# Reshaping an antibody Fv against a DUF4279 protein

Target, a DUF4279 domain-containing protein from Micromonosporaceae: MNGETWARVSLRIVSPSLTIQEIDQLLSRTSSARQGNLWAVDLTADSAVALNEQLQIAKDYLQSKAGVLEEMTDSEVNLSIGWTPRSPQDGIVMDAEMIALMSRIRCYVLLDTYLD

Starting antibody Fv: VH: EVQLQQSGPELVQPGASVKISCKTSGYNFTTSGSHWVKQSHGKSLEWIGGIFNVLNKISYKQSFKDKATLTVDKSSSTAYMELNSLTSEDSAVYYCATTYKGYWGQGTLVTVSA VL: DILLTQSPAILSVSPGERVSFSCRASQSVASFLHWFQQRINGSPRLLIEYATSSASGIPSRFSGSGSGTDFTLTINSVESEDIADYYCQQKYGGTLTFGSGTKLEIK

Here is the predicted structure of the unmutated complex.
């Protein structure tokens, strides 16, 4: 049996002008990254939660912080999605509202697909 | 509609102080920031400083640290800049601008009479 | 401080010509460079943000390119309403810097 299905949706930020602690305060989450200038948080604690559910959790969080994220105008922001497809023809859905939100906050997607 | 409405022109004597207001509407002032920019007649734009309201983080260009004082009043969505110890070199148009989508006020002319 | 050098100081062109404005940064600002237009007696107006993205309501004749230290604003067919001063601006590393500006004149 190949490995279990899993997903990991993380928000990642690099800022030349904000400290990790300032970003923690702005986003009400504590960075788990060990690199000095990288702020990173897994938006769902349990990697066994289905990817589409994790994306909805990420959407709700990003919507709640959209005003602050938009104002981080010298930061690079990305949503990192690591996942294992459940079948050879599996996919990811991001609805139009999430796409518009990510455009508003200049958040790009890093998709990392693991095949067995 | 985003609006930044600055206070009117000032004619002042050397050595005086002036406080310029920038009343904002049409966006979330509390989660945004404000910047102040000087433009002397016929010259380029010069950043003075800014405030990121959520953090109460104030940054100044080094040359303006002893000249300008930036404050905000979150309850009225208004940013302020006070210029002290005015000289003829301070005569300029002063702009406020948002970090939110780069909106600018109409400018405030300050003239320091010789 | 990051210095932005704009060249030339004055561009004089005929209507319908293609014109390009240069902005060079003293160190990399990645893509965090923005272009503003200021007509006589007007406030600055954002044209291009993040080097290449047009601001809302900006005519398609305006475009931006570049990254790192070398940036270009282009008007592909100049119109009389484009008579203005043009500034580049960066906010990378905690402070804002403006270029000295390029004046566009129409012959």
């Amino acid at each position: 049996m190949n490995g279990e299905t899993w997903a990991r949706v993380s928000l990642r930020i690099v800022s030349p002008s904000l400290t990790i602690q300032e970003i923690d305060q702005l986003l009400s989450r504590t960075s788990s990254a060990r690199q000095g200038n990288l702020w990173a948080v897994d938006l769902t604690a349990d990697s066994a939660v289905a990817l589409n559910e994790q994306l909805q959790i990420a959407k709700d969080y990003l919507q709640s912080k959209a005003g602050v994220l938009e104002e981080m105008t010298d930061s690079e922001v990305n949503l990192s999605i690591g996942w294992t497809p459940r079948s050879p023809q599996d996919g990811i859905v991001m609805d139009a509202e999430m796409i518009a939100l990510m455009s508003r906050i200049r958040c790009y997607v890093l998709l990392d697909t693991y095949l067995d | 509609e985003v609006q930044l409405q600055q206070s009117g022109p000032e004619l002042v004597q050397p050595g005086a102080s002036v406080k310029i207001s920038c009343k904002t509407s049409g966006y979330n002032f509390t989660t945004s920031g404000s910047h102040w920019v000087k433009q002397s007649h016929g010259k380029s734009l010069e950043w003075i400083g800014g405030i990121f309201n959520v953090l109460n983080k104030i940054s100044y260009k080094q040359s303006f640290k002893d000249k300008a004082t930036l404050t905000v009043d979150k309850s009225s969505s208004t940013a302020y800049m006070e210029l002290n110890s005015l000289t003829s070199e301070d005569s300029a148009v002063y702009y406020c601008a948002t970090t939110y989508k780069g909106y600018w006020g109409q400018g405030t002319l300050v003239t320091v009479s010789a | 401080d990051i210095l932005l050098t704009q060249s030339p100081a004055i561009l004089s062109v005929s209507p319908g010509e293609r014109v390009s404005f240069s902005c060079r940064a003293s160190q990399s600002v990645a893509s965090f460079l923005h272009w503003f237009q200021q007509r006589i007696n007007g406030s600055p107006r954002l044209l291009i943000e993040y080097a290449t993205s047009s601001a809302s309501g900006i005519p398609s004749r305006f475009s931006g390119s570049g990254s790192g230290t070398d940036f270009t604003l282009t008007i592909n067919s100049v119109e009389s309403e484009d008579i203005a001063d043009y500034y580049c601006q960066q906010k990378y590393g905690g402070t804002l810097t403006f270029g000295s500006g390029t004046k566009l004149e129409i012959k």

In the starting complex, VH covers the target's helical residues Glu22, Gln25, Leu26, Val68 and Glu71 and reaches Ser17 in a loop. VL meets the target's Pro16, Arg106 and the stretch from Thr73 to Glu76. Binder residues always carry VH or VL, and all others belong to the target. Numbering is sequential along each chain and follows no antibody scheme.

Every structure and binding effect here is computed, and none is measured. Each round makes a change to the baseline, the best design so far.

## 1. VH leucine 55 to valine

VH Leu55, in CDR-H2, rests against Glu22, Gln25 and Leu26. Could changing it to valine cost the binder some of its grip on the target?

Yes, the predicted grip loosens, and leucine stays. The variant has no reliable pose to inspect, but the shorter valine may fit this helix less well.

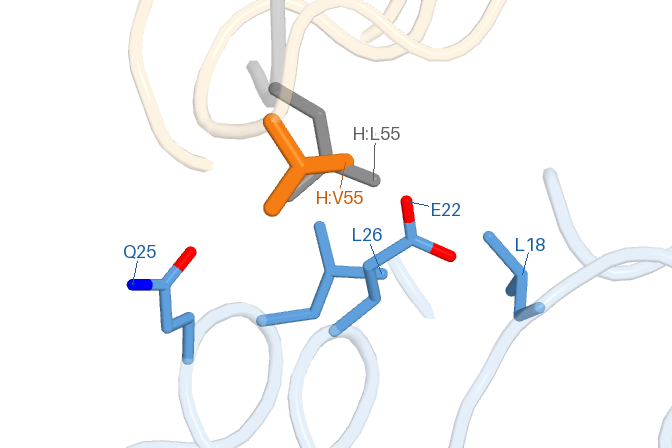
VH leucine 55 to valine, with the old side chain gray, the new one orange, and target Leu18, Glu22, Gln25 and Leu26 blue. Only one of the repeated predictions is pictured each time, with dashes for its possible hydrogen bonds; the text follows the consensus of the predictions, so the two can differ.

## 2. VH tyrosine 100 to proline

VH Tyr100, in CDR-H3, hydrogen-bonds to Glu71 through its backbone. Proline in its place: keep or toss, binding-wise?

Keep; predicted binding improves greatly, and this becomes the baseline. The proline nestles against Glu70 and Glu71. The VH Gly33 backbone now bonds to Glu71, VH Lys101 forms a salt bridge with Glu70, and VH Lys57 reaches Leu18. VH Ser32 loses its bond to Glu71, and VH Val54 eases off Leu26. Proline's ring restricts the backbone, which may hold the loop in a shape that suits both glutamates.

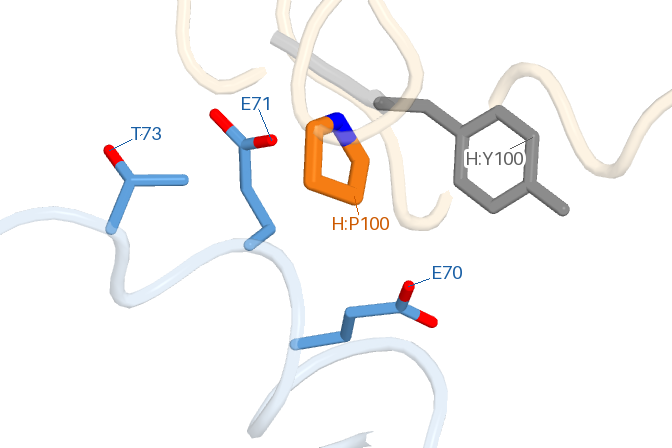
VH tyrosine 100 to proline, beside target Glu70, Glu71 and Thr73.

## 3. VH threonine 99 to isoleucine

VH Thr99, in CDR-H3, hydrogen-bonds to Glu71. Could you help me understand how isoleucine here affects recognition of the target?

Predicted recognition suffers badly, so the baseline stands. No dependable pose emerges, but isoleucine lacks threonine's hydroxyl and probably deprives the Glu71 carboxylate of a partner.

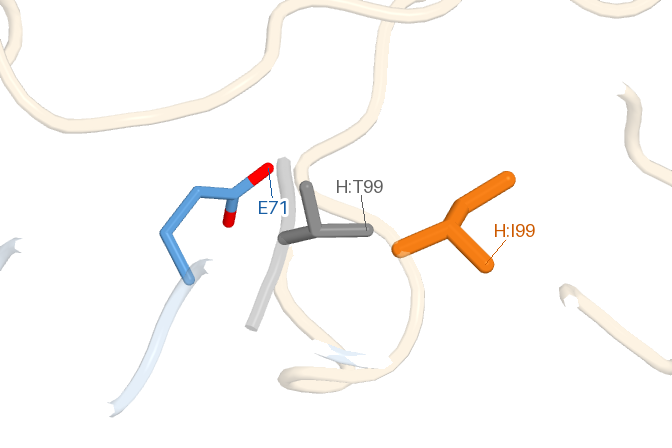
VH threonine 99 to isoleucine, overlaid on the baseline pose near target Glu71.

## 4. VH threonine 31 to aspartate

VH Thr31, in CDR-H1, lies against Gly67 and Val68. Could aspartate here weaken the binder's hold?

Yes, the modelled hold weakens, and the change is dropped. The aspartate makes a salt bridge with Lys65 and a backbone-to-backbone hydrogen bond with Val68, and the pose shifts. VH His35 bonds to Glu71, among other gains, but VH Gly33 and VH Pro100 lose their contacts with that glutamate, and VL Phe32 leaves Thr73. The new charge pair apparently does not repay the rearrangement.

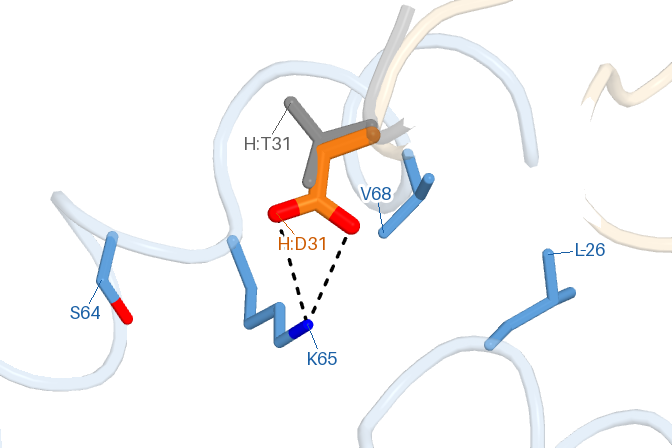
VH threonine 31 to aspartate, with the old binder overlaid on the new pose near target Leu26, Ser64, Lys65 and Val68.

## 5. VL serine 31 to isoleucine

VL Ser31, in CDR-L1, makes no lasting contact with the target. Isoleucine instead: keep or toss?

Either; predicted binding is about the same, and the baseline retains serine. Isoleucine finds no steady partner either, which probably explains the indifference.

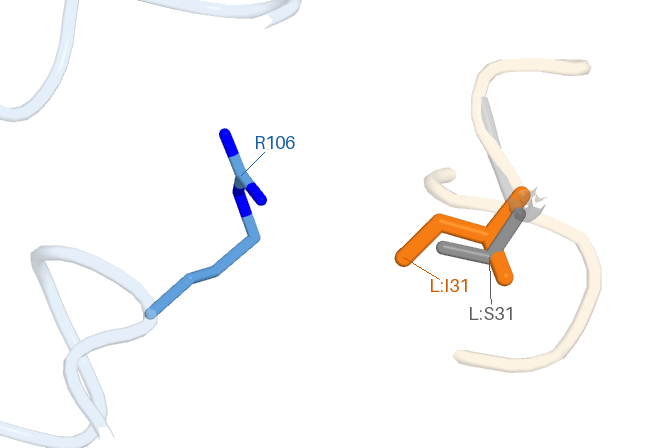
VL serine 31 to isoleucine, shown with target Arg106.

## 6. VL glycine 93 to serine

The backbone of VL Gly93, in CDR-L3, hydrogen-bonds to Asp74. What does serine here do to how well the binder recognises the target?

Computed recognition falls sharply, so glycine stays. Serine only grazes Pro16, Ser17 and Asp74, without the backbone bond. VL Tyr92 comes off Pro16, although VL Lys91 gains a salt bridge with Glu71. The loop may need glycine's small size or flexibility to sit properly.

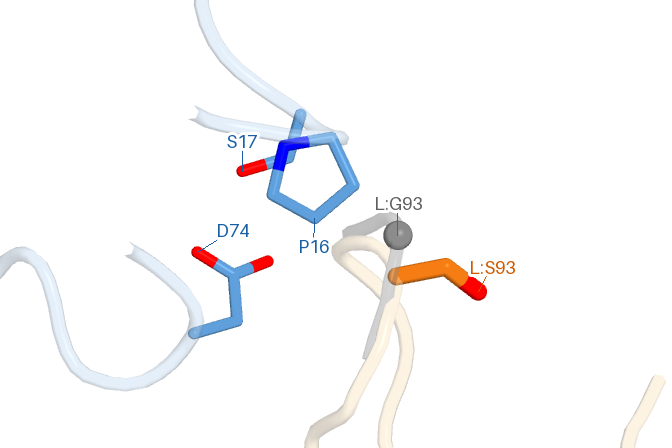
VL glycine 93 to serine, near target Pro16, Ser17 and Asp74.

## 7. VH phenylalanine 52 to tyrosine

VH Phe52, in CDR-H2, presses against Leu18, Leu26 and Glu71. Could tyrosine cost the binder some grip?

Yes, the predicted grip loosens greatly, and phenylalanine remains. Tyrosine touches the same residues, and VH Val54 even regains Leu26, so the contacts do not explain the loss. One possibility is that the added hydroxyl is costly to bury beside the leucines.

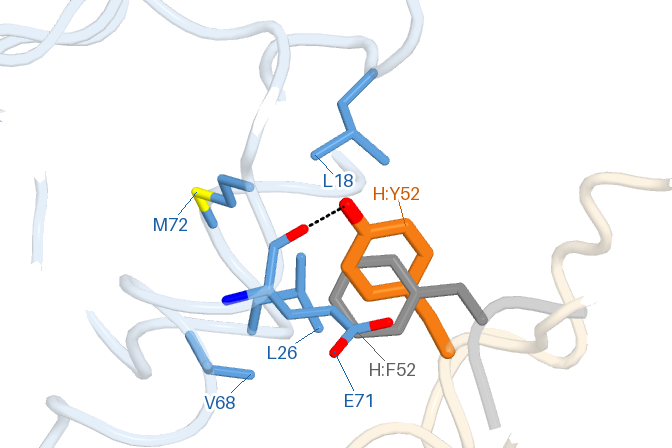
VH phenylalanine 52 to tyrosine, among target Leu18, Leu26, Val68, Glu71 and Met72.

## 8. VH valine 54 to alanine

VH Val54, in CDR-H2, only brushes Leu26 and Val68. Alanine at this position: keep or toss?

Keep; predicted binding improves, and alanine joins VH Pro100 in the baseline. It lightly touches Gln25, Leu26 and Val68. Elsewhere, VH Lys57 leaves Leu18, VH Pro100 leaves Glu71, and VL Lys91 loses a hydrogen bond to Thr73. These contacts do not account for the gain, though a smaller side chain might let the loop settle more easily.

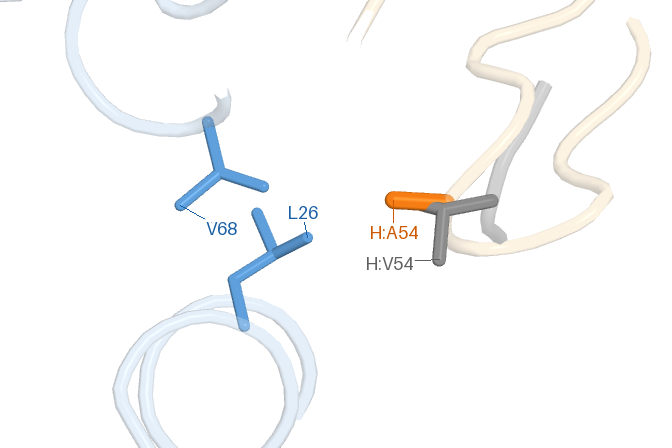
VH valine 54 to alanine, beside target Leu26 and Val68.

## 9. VH threonine 31 to aspartate

With VH Ala54 in place, VH Thr31 still lies against Gly67 and Val68. Can you help me see how aspartate affects recognition on this baseline?

Modelled recognition suffers heavily, and threonine stays. Aspartate again pairs with Lys65 and bonds to the Val68 backbone as the pose shifts. Gains include VH His35 bonding to Glu71 and VH Phe52 meeting Met72. However, VH Gly33 loses Glu71, VL Phe32 loses Thr73, and this time the salt bridge from VH Lys101 to Glu70 breaks, which may contribute to the larger penalty.

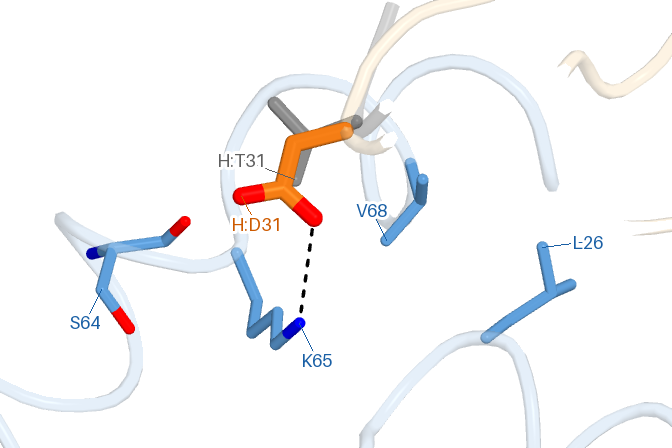
VH threonine 31 to aspartate, with the old binder placed on the new pose beside target Leu26, Ser64, Lys65 and Val68.

## 10. VH glycine 102 to arginine

VH Gly102, in CDR-H3, has no persistent target contact. Could arginine here loosen the grip?

Yes, the predicted grip is far weaker, and the change is discarded. Without a trustworthy pose the cause is uncertain, but a bulky replacement for glycine may distort the loop that faces Glu70 and Glu71.

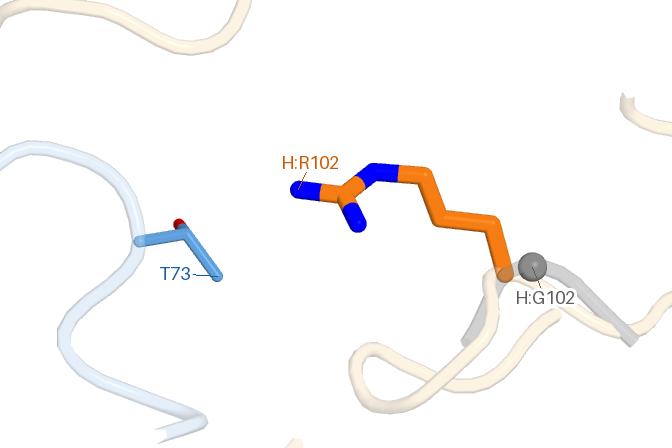
VH glycine 102 to arginine, overlaid on the baseline pose with target Thr73.

## 11. VH glycine 33 to alanine

VH Gly33, in CDR-H1, bonds to Glu71 through its backbone. Is alanine here one to keep or to toss?

Toss; computed binding is much worse. Alanine touches Glu71 without making the hydrogen bond. VH Lys101 loses Glu70, VL Tyr50 its bond to Arg106, and VL Tyr92 its contact with Pro16, while VL Phe32 gains Arg106 and VL Lys91 pairs with Glu71. Even a methyl group seems to crowd the glutamate away from the backbone.

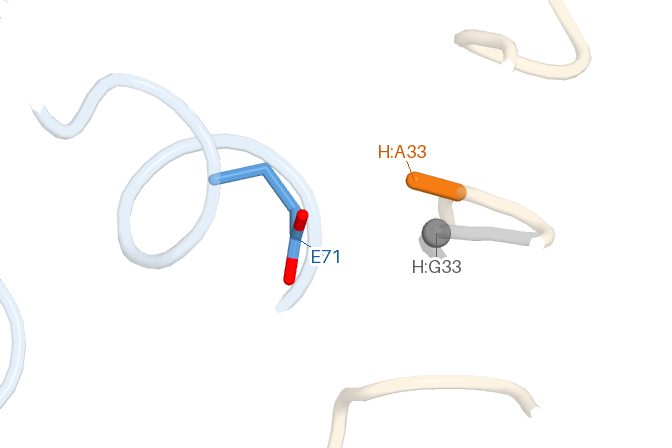
VH glycine 33 to alanine, with the old binder overlaid on the new pose at target Glu71.

## 12. VH threonine 99 to isoleucine

VH Thr99 still hydrogen-bonds to Glu71. How does isoleucine affect recognition now that the baseline carries VH Ala54?

Predicted recognition again drops steeply, so threonine remains. Isoleucine makes no steady target contact, VH Pro100 moves from Glu70 to Thr73, and VH Lys101 gains a salt bridge with Glu71. Both attempts suggest that the hydroxyl matters.

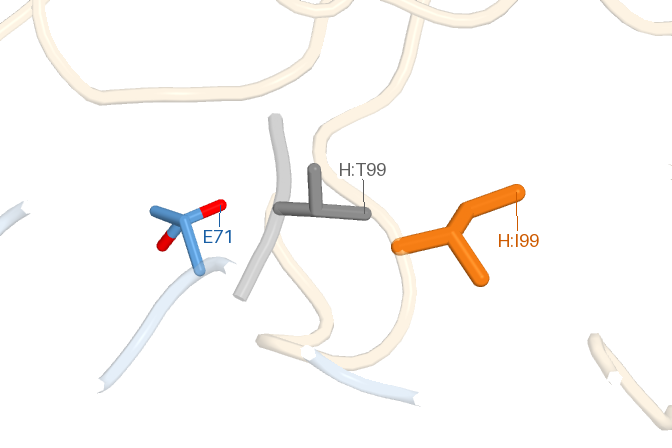
VH threonine 99 to isoleucine, shown with target Glu71.

## 13. VH leucine 55 to phenylalanine

VH Leu55 continues to cover Glu22, Gln25 and Leu26. Might phenylalanine cost the binder some of its hold?

Yes, a great deal of the predicted hold is lost, and the baseline is unchanged. The pose is uncertain, but a rigid aromatic ring may be too bulky for this patch of helix.

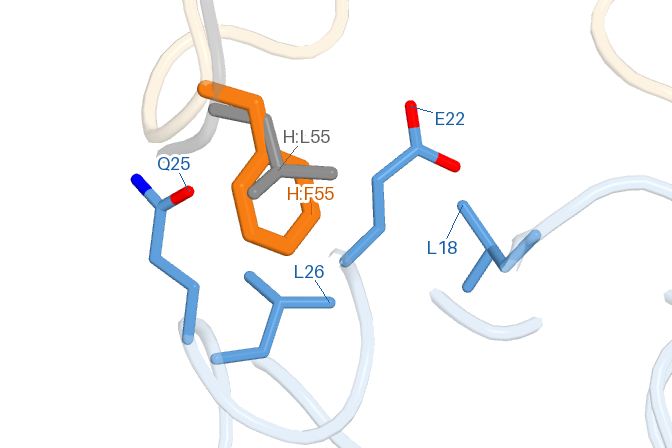
VH leucine 55 to phenylalanine, overlaid on the baseline pose with target Leu18, Glu22, Gln25 and Leu26.

## 14. VH leucine 55 to methionine

Methionine in place of VH Leu55, which sits against Glu22, Gln25 and Leu26: keep or toss?

Toss; predicted binding worsens greatly, again with no reliable pose. Methionine is close to leucine in size, but unbranched and more flexible. Since valine and phenylalanine also fall short, the site probably favors leucine's particular shape over hydrophobicity alone.

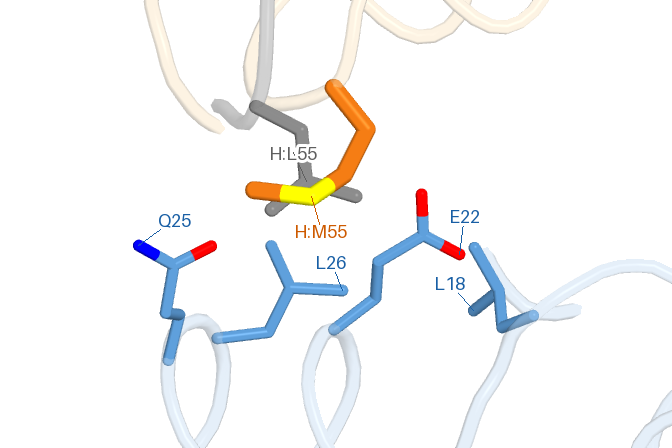
VH leucine 55 to methionine, near target Leu18, Glu22, Gln25 and Leu26.

## 15. VL glycine 94 to asparagine

VL Gly94, in CDR-L3, just skims Ser17 and Asp74. I wonder, what does asparagine here mean for recognition?

Predicted recognition looks essentially the same, and the baseline keeps glycine. Asparagine settles against Ser17, and VL Lys91 forms a salt bridge with Asp74. These polar contacts may only just repay the cost of displacing water.

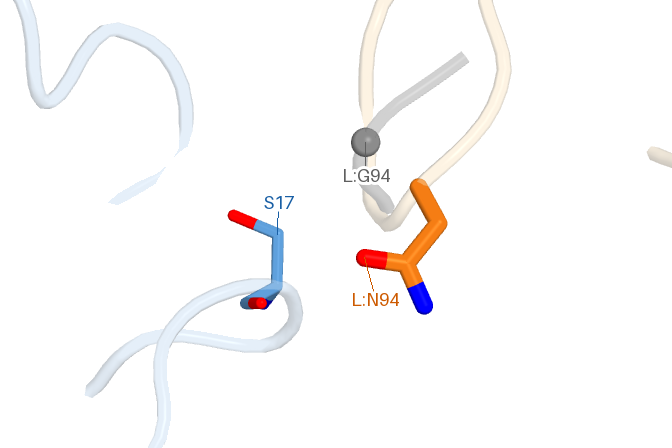
VL glycine 94 to asparagine, beside target Ser17.

## What does this target want from a binder?

The best design overall is: VH: EVQLQQSGPELVQPGASVKISCKTSGYNFTTSGSHWVKQSHGKSLEWIGGIFNALNKISYKQSFKDKATLTVDKSSSTAYMELNSLTSEDSAVYYCATTPKGYWGQGTLVTVSA VL: DILLTQSPAILSVSPGERVSFSCRASQSVASFLHWFQQRINGSPRLLIEYATSSASGIPSRFSGSGSGTDFTLTINSVESEDIADYYCQQKYGGTLTFGSGTKLEIK

It carries VH tyrosine 100 to proline and VH valine 54 to alanine. It is predicted to bind far better than the start, with a confidently modelled interface.

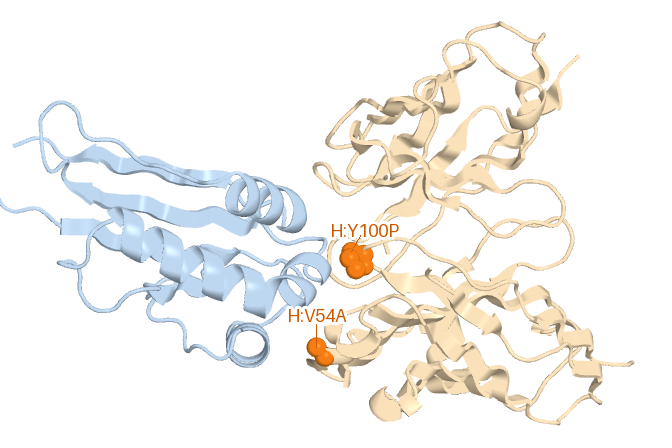
The final complex, with the target pale blue, the binder pale orange, and VH Ala54 and VH Pro100 as orange spheres.

The predictions favor a binder built around the target's Glu71, with a hydroxyl from VH Thr99 and an unobstructed backbone at VH Gly33. Next door, Glu70 takes the ring of VH Pro100 and the positive charge of VH Lys101. The patch around Leu18 and Leu26 prefers VH Phe52 and VH Leu55, with a small side chain at VH 54, while VH Lys57 pairs with Glu22 and neutral VH Thr31 covers Gly67 and Val68.

On the other side, the models place aromatic rings against the target's loops: VL Phe32 on Thr73 and Asp74, VL Tyr50 on Arg106, and VL Tyr92 on Pro16, though no round varies them. VL Gly93 adds a backbone bond to Asp74.

The predictions argue against adding side chains at VH Gly33, VH Gly102 or VL Gly93, removing the hydroxyl at VH 99, adding one at VH 52, reshaping VH Leu55, or placing aspartate at VH 31. The changes tried at VL 31 and VL 94 make little difference. Overall, they favor preserving the fit around Glu70 and Glu71 over gaining a salt bridge elsewhere.